# Side-chain swaps in a minibinder against a Rap1a immunity protein domain

The target was a Rap1a immunity protein domain-containing protein from Rhodocyclaceae, possibly one domain of it: MHASRSLLPVTFCLVAGLATPGAHGAPTFKVLGFDDMSCQAWIASRDDSEQRTLYLAWMRGVLTGHNYARPAQQVSAISSGTLENFVNRYCSEKPKGDFGEAVLRLADQFSGRNAPITK

The starting design was a 92-residue minibinder: GLEEVERELRRKLERLKALIEALERGGGVDEEELERIVRALEEALAEKNRLENAYRRAVAAGRRPSRAQRREKRRLIREYERLERRYERATA

Modelled complex:
């Protein structure tokens, strides 16, 4: 039985201390998005405006969820160009990564969180 | 505090403004210069968000920023927005 991960993130109780050890096995969490969340899929969507629009809308949804969960550390509205520039740079630095992780890094960076989700 | 975040935002906006003015004067810029401008935009945006959030936290804690502080915050936020629009126009 492997319920421990889903129970821990949902409760985010006292185990939230995992966020600071970072280098010691940062917690993972499930990204609820597209079947292919790879940076390659993001890059390919440059030439597919409908797919790119879906990705951008999804990322704004993630940011809205962040603001709901952390109203004292919100990210304000971000232009599509700024979102694209950030994800492009993230994926160029981490070509084997997922662009869903890029939006989480963006939320950490632009909200000024002291304990980033990804580290 | 609020004063430190405001100071950092001013510094980031000054740098961003200088880069955008150079972009507006130049006849074409290379990829490295565009990357510098994009990073400066992101740094200024991050400081703008930090300032907005610092104000939210101060109000939630019962501390009321002065009228002068609120005016300066609005001015800085509007300055970022204007600089972002100038960048978008210059790269359209």
């Amino acid at each position: 039985m492997h319920a421990s991960r889903s129970l821990l993130p949902v409760t985010f109780c006292l185990v939230a201390g995992l966020a600071t050890p970072g280098a010691h096995g940062a917690p993972t969490f499930k990204v609820l998005g597209f079947d292919d969340m790879s940076c390659q899929a993001w890059i390919a969507s440059r030439d597919d405006s409908e797919q790119r629009t879906l990705y951008l809308a999804w990322m704004r949804g993630v940011l809205t969820g962040h603001n709901y969960a952390r109203p004292a550390q919100q990210v304000s509205a971000i232009s599509s160009g700024t979102l694209e520039n950030f994800v492009n740079r993230y994926c160029s630095e981490k070509p084997k990564g997922d662009f869903g992780e890029a939006v989480l890094r963006l939320a950490d960076q632009f909200s000024g969180r002291n304990a980033p989700i990804t580290k | 505090g609020l004063e430190e975040v405001e100071r950092e935002l001013r510094r980031k906006l000054e740098r961003l403004k200088a880069l955008i003015e150079a972009l507006e004067r130049g006849g074409g810029v290379d990829e490295e210069e565009l990357e510098r401008i994009v990073r400066a935009l992101e740094e200024a945006l991050a400081e703008k968000n930090r300032l907005e959030n610092a104000y939210r936290r101060a109000v939630a804690a019962g501390r009321r920023p002065s009228r002068a502080q609120r005016r300066e915050k609005r001015r800085l936020i509007r300055e970022y927005e204007r600089l972002e629009r100038r960048y978008e126009r210059a790269t359209a």

The site comprised a target loop from P71 to S79 and helical surfaces bearing G81, T82, N85, F86, R89, E93, R105, L106, Q109 and F110. The binder's second helix ran across it, with E42 paired with target R89, L45, A46 and N49 against F110, and K48 and N49 hydrogen bonded to S76. From the third helix, E84 reached target S79 and T82.

All structures and outcomes here were computed, so they are plausible predictions that no experiment has checked. Each step was made from, and compared with, the best design up to that point, called the reference.

## Step 1. Position 49

Swapping N to D at position 49 was predicted to be deleterious. The binder's N49 had rested against target F110 and formed hydrogen bonds with S76 and the backbones of S76 and F110. With aspartate, the binder could not be placed reliably. Aspartate has a similar shape but cannot donate hydrogen bonds, and its charge would probably sit poorly near backbone carbonyls. The reference was unchanged.

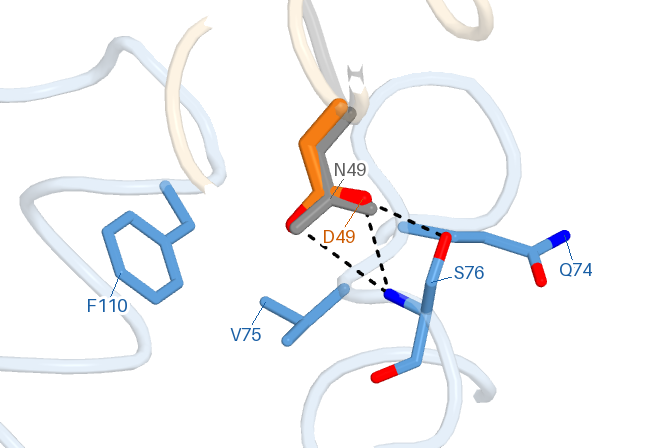
N to D at position 49 beside target S76 and F110, with the old side chain gray, the new one orange and target residues blue. These views use one predicted model apiece and draw its polar contacts as dashes; the text follows the consensus of the predictions, so the two can differ.

## Step 2. Position 50

R to P at position 50 was predicted to be neutral. Arginine had lain against target G112, whereas proline only grazed F110 and G112, and binder K48 lost its hydrogen bond to S76. Proline usually strains a helix, so the tolerance was surprising, but it suggested that the arginine contributed little in this design. The swap was not kept.

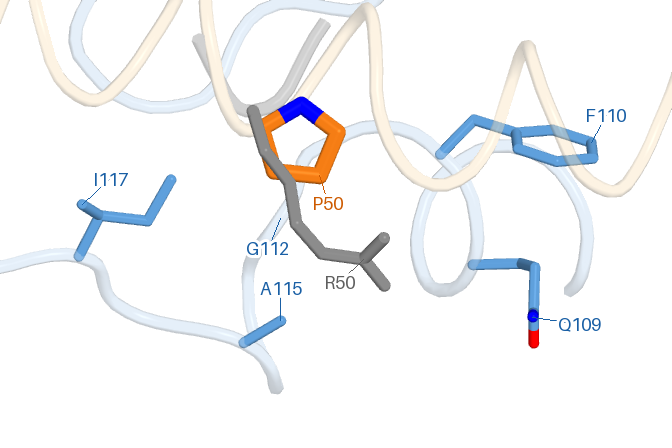
R to P at position 50, near target Q109, F110 and G112.

## Step 3. Positions 46, 49 and 56

Together, A to I at position 46, N to W at position 49 and R to H at position 56 gave a predicted gain. Alanine had touched only target F110, while isoleucine also reached L106 and Q109. Tryptophan gave up the hydrogen bond to the F110 backbone but kept those to S76, and spread over V75, L106 and F110. Histidine merely brushed P71 and Q74, where arginine had leaned on Q74.

Binder R50 gained a hydrogen bond to the Q109 backbone, while E42 and L45 lost touch with F110. Fuller coverage of the hydrophobic patch was a plausible cause of the gain, although no swap was tested alone. All three entered the reference.

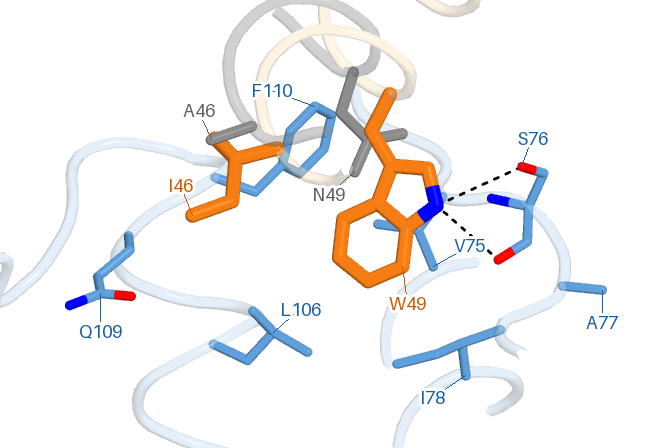
N to W at position 49 and A to I at position 46, with target V75, S76, L106, Q109 and F110.

## Step 4. Position 48

A predicted loss followed from K to F at position 48. Lysine had donated a hydrogen bond to target S76, and with phenylalanine the binding geometry became uncertain. That bond had vanished harmlessly in step 2, so the bulk of a rigid ring beside the polar loop may have mattered too. Lysine stayed.

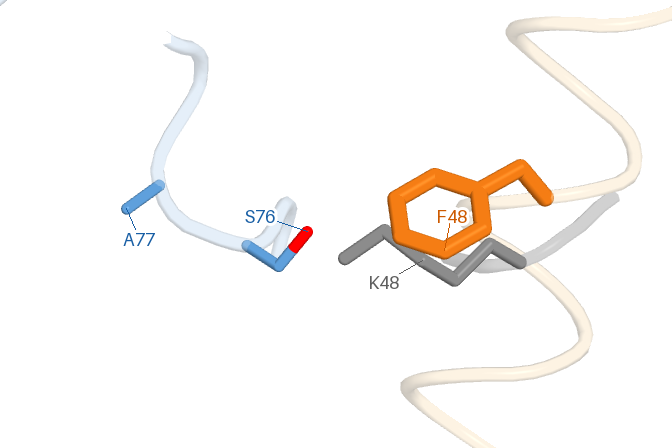
K to F at position 48, next to target S76 and A77.

## Step 5. Positions 48 and 52

K to R at position 48 with E to Y at position 52 was predicted to destabilize the complex greatly. Both original side chains had been hydrogen bonded to target S76, and the variant found no dependable docking position. Arginine and tyrosine can also form hydrogen bonds, but both are larger and may have crowded the loop. Neither could be blamed alone, and both were discarded.

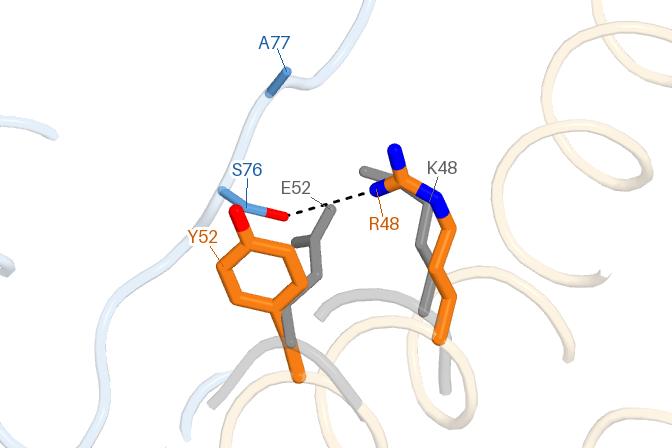
K to R at position 48 and E to Y at position 52, with target S76 and A77.

## Step 6. Positions 53 and 84

Combining N to V at position 53 and E to Q at position 84 produced a large predicted loss. N53 had formed hydrogen bonds with the backbone of target A72 and Q74 while touching Q73 and F110, and E84 had bonded to S79 and T82. No trustworthy complex emerged afterward. Valine cannot make side-chain hydrogen bonds, and glutamine is a weaker acceptor than glutamate, so either swap could have contributed. The reference stood.

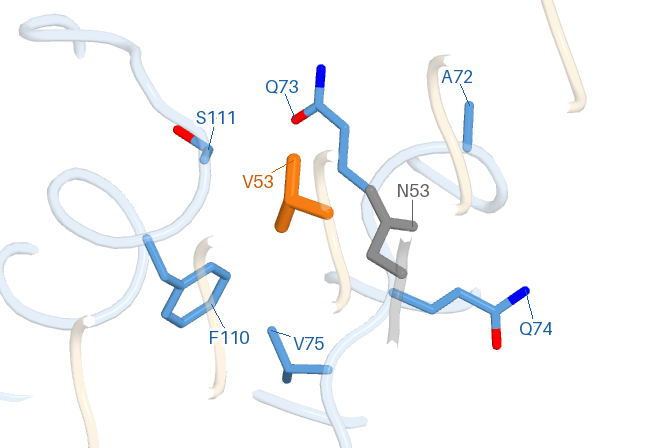
N to V at position 53, among target A72, Q73, Q74 and F110.

## Step 7. Position 45

L to F at position 45 was predicted to be strongly deleterious. Leucine had nestled against target I78, and phenylalanine left the binder without a well-defined placement. Since both are hydrophobic, shape was the likelier problem: the broad ring may not have fitted the space. Leucine was retained.

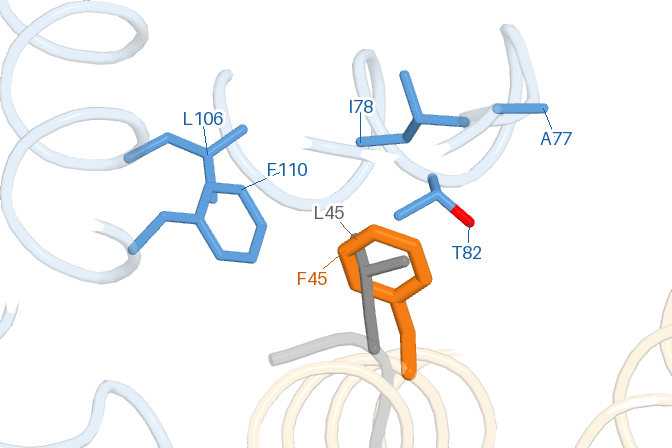
L to F at position 45, with target I78, T82, L106 and F110.

## Step 8. Positions 41 and 88

The pair L to E at position 41 and E to D at position 88 was predicted to stabilize the complex greatly. Leucine had made no consistent target contact, whereas glutamate touched T82 and hydrogen bonded to it. At position 88, glutamate had bonded only to target S79. Aspartate kept that bond, lay against G81 and engaged both the side chain and backbone of T82.

Nearby, binder E84 traded its bond to T82 for fuller contact with S79, and Y87 settled against T82. Short carboxylates suit the hydroxyls and exposed backbone NH groups near the start of a helix, which may be what D88 found here. Both swaps were carried forward.

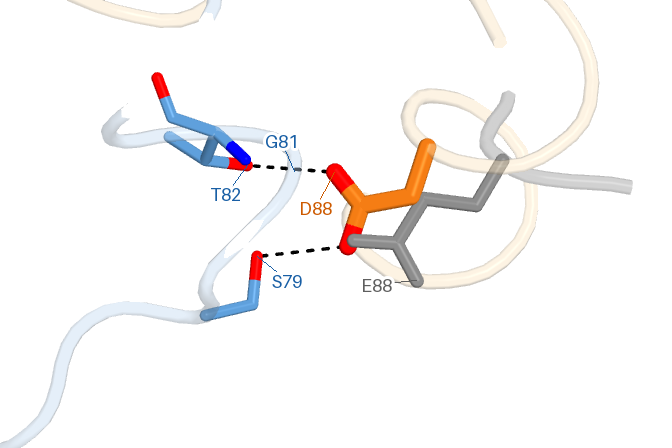
E to D at position 88, facing target S79, G81 and T82.

## Step 9. Position 88

The reversal, D to E at position 88, brought a large predicted loss. Glutamate still reached target S79 and G81 but lost the hydrogen bonds to T82, and binder Y87 also parted from T82. This isolated swap showed that aspartate mattered in the previous step's design, probably because its shorter chain positioned the carboxylate better. D88 remained.

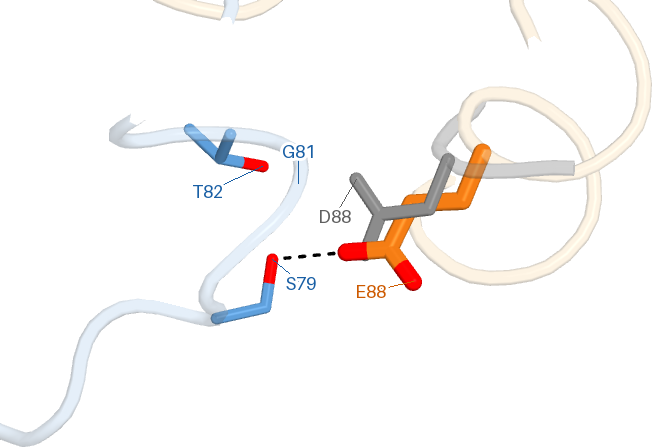
D to E at position 88, with target S79, G81 and T82.

## Step 10. Positions 41 and 49

Restoring two starting residues, E to L at position 41 and W to N at position 49, was predicted to be highly deleterious. Leucine touched target T82 without hydrogen bonding to it. Asparagine recovered its bond to the F110 backbone but did not cover V75 or L106. The binder shifted, with E42 and L45 returning to F110 and I46 leaving L106. The loss of tryptophan's broad surface was a reasonable explanation, though position 41 may have shared the cost. Neither reversal was kept.

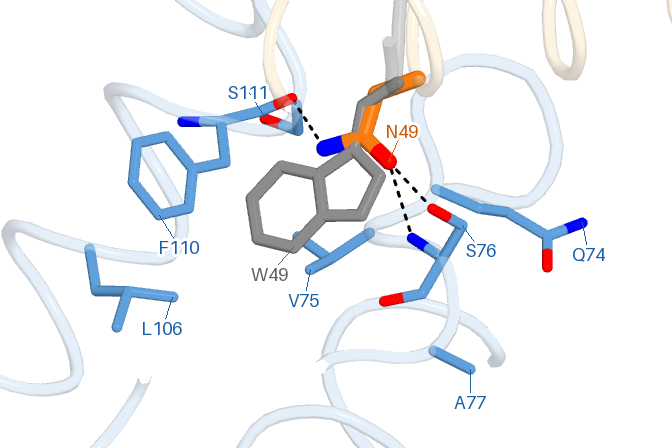
W to N at position 49, amid target V75, S76, L106 and F110.

## Step 11. Position 87

Y to F at position 87 was predicted to destabilize the complex. Tyrosine had lain against target T82 and N85 and hydrogen bonded to N85, while phenylalanine scarcely reached N85. Binder D88 also lost its bonds to T82, and T91 its bond to N85, despite some new contacts along the second helix. The hydroxyl thus appeared to steady a wider polar network, and tyrosine stayed.

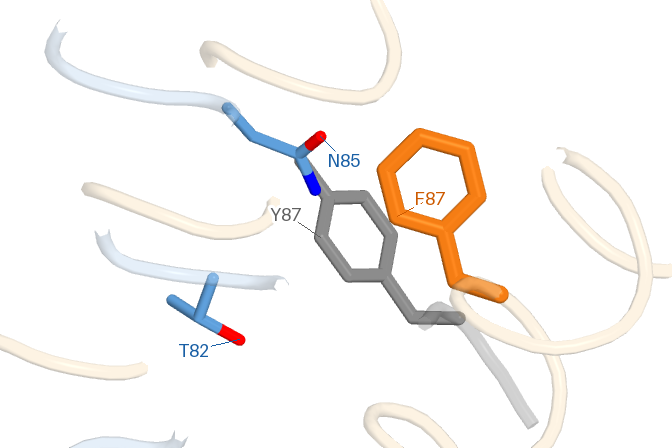
Y to F at position 87, beside target T82 and N85.

## Step 12. Position 41

For E to Y at position 41, the prediction was a large loss. Glutamate had touched and hydrogen bonded to target T82, but with tyrosine no binding arrangement could be assigned with confidence. The space near T82 and F86 was probably too small for an aromatic ring. The swap was rejected.

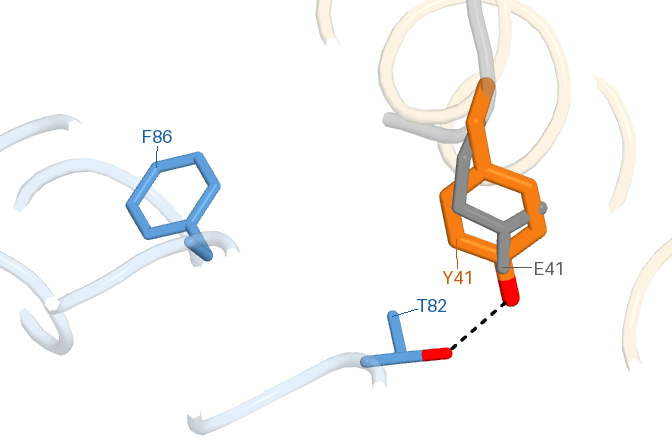
E to Y at position 41, near target T82 and F86.

## Step 13. Position 41

E to S at position 41 was predicted to be beneficial. Serine gave up the hydrogen bond to target T82 and made only glancing contact with T82 and F86. Binder E42 gained a salt bridge with R105, although E35 came near the like-charged target E93. The contacts at position 41 did not explain the gain, but a small, uncharged residue may have let its neighbors settle better. S41 joined the reference.

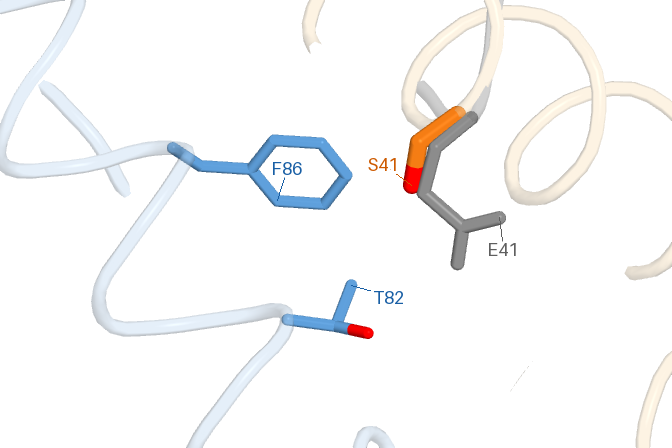
E to S at position 41, near target T82 and F86.

## Step 14. Positions 35 and 88

E to D at position 35 together with D to E at position 88 gave a predicted loss. Position 35 exchanged its unfavorable proximity to target E93 for a salt bridge with R89, and this time E88 preserved the aspartate's contacts with S79, G81 and T82. However, binder E42 lost its salt bridge with R105, and E84 moved partly from S79 toward T82. The result agreed with the preference for D88 in step 9, though the contacts gave no clear cause. Both swaps were dropped.

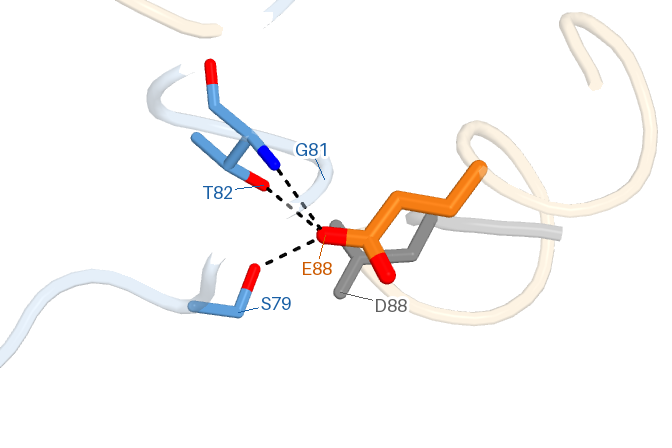
D to E at position 88, with target S79, G81 and T82.

## Step 15. Positions 49 and 88

W to M at position 49 with D to R at position 88 was predicted to be severely destabilizing. Tryptophan had bridged target S76 and the hydrophobic patch, aspartate had engaged S79 through T82, and without them the binder had no reliable placement. Methionine lacks the ring and its NH donor, while arginine puts a long, positive side chain where a short, negative one had fitted. Either could have caused the loss, and the reference was kept.

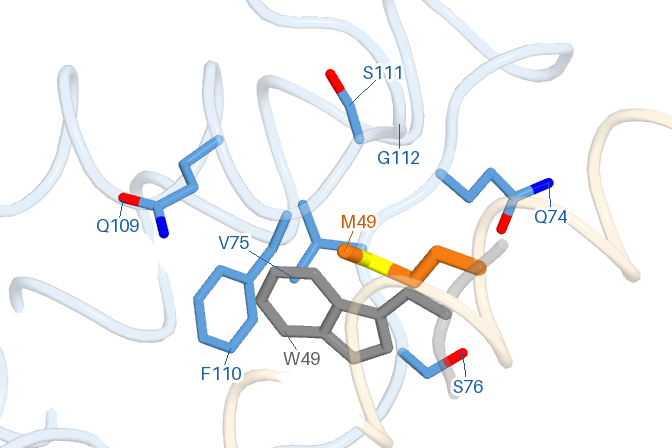
W to M at position 49, with target V75, S76 and F110.

## Step 16. Positions 46 and 53

A large predicted loss came from I to K at position 46 and N to I at position 53. I46 had contacted target Q109 and F110, and N53 had bonded to the A72 backbone while touching Q73 and F110. The variant's position on the target was unresolved. Lysine brought charge to a largely nonpolar spot, and isoleucine, like valine in step 6, could not hydrogen bond to the loop. Their separate effects were unknown, and neither was adopted.

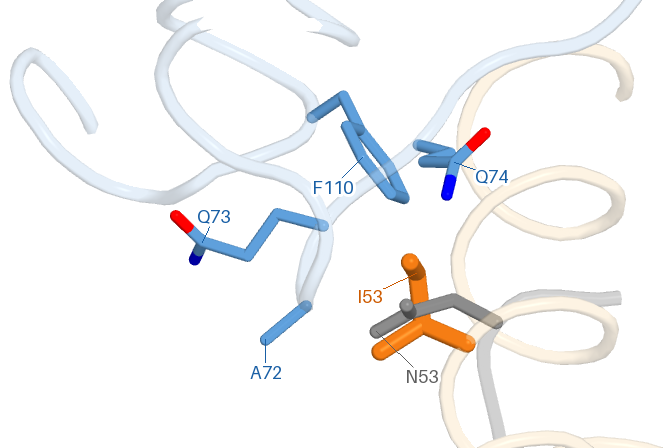
N to I at position 53, laid onto the earlier design's pose, with target A72, Q73, Q74 and F110.

## The final design

The best design was the reference established in step 13: GLEEVERELRRKLERLKALIEALERGGGVDEEELERIVRASEEALIEKWRLENAYHRAVAAGRRPSRAQRREKRRLIREYERLERRYDRATA

It differed from the start by L to S at position 41, A to I at position 46, N to W at position 49, R to H at position 56 and E to D at position 88. Its interface was modelled with confidence and represented a large predicted gain over the start.

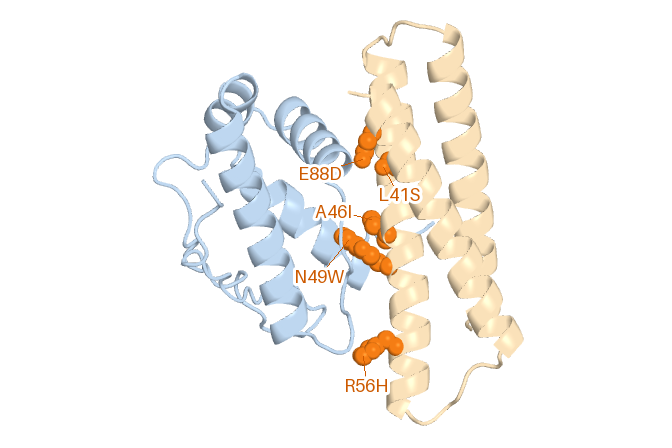
The final complex, with the target pale blue, the binder pale orange and side chains that differ from the start as orange spheres.

## What the target wants from a binder

On the second helix, the predictions favored hydrophobic side chains of the right shape: leucine at position 45 against target I78 and F86, isoleucine at 46 against F110, and tryptophan at 49 covering V75, L106 and F110 while bonding to S76. The evidence for I46 and W49 came from combined swaps. Around them, the favored designs kept polar K48, E52 and N53 for the target loop, and E42 for target R89 and R105. Position 41 did best with a small, uncharged serine.

On the third helix, the predictions favored a short carboxylate at position 88 for target S79 and T82, a tyrosine at 87 with its hydroxyl toward N85, and the retained E84 beside S79.

Single swaps argued against aromatic rings at positions 41, 45 and 48, aspartate at 49, phenylalanine at 87 and glutamate at 88. With less certainty, combined swaps argued against positive charge at 46 or 88, further bulk around target S76, and branched hydrophobic residues at 53.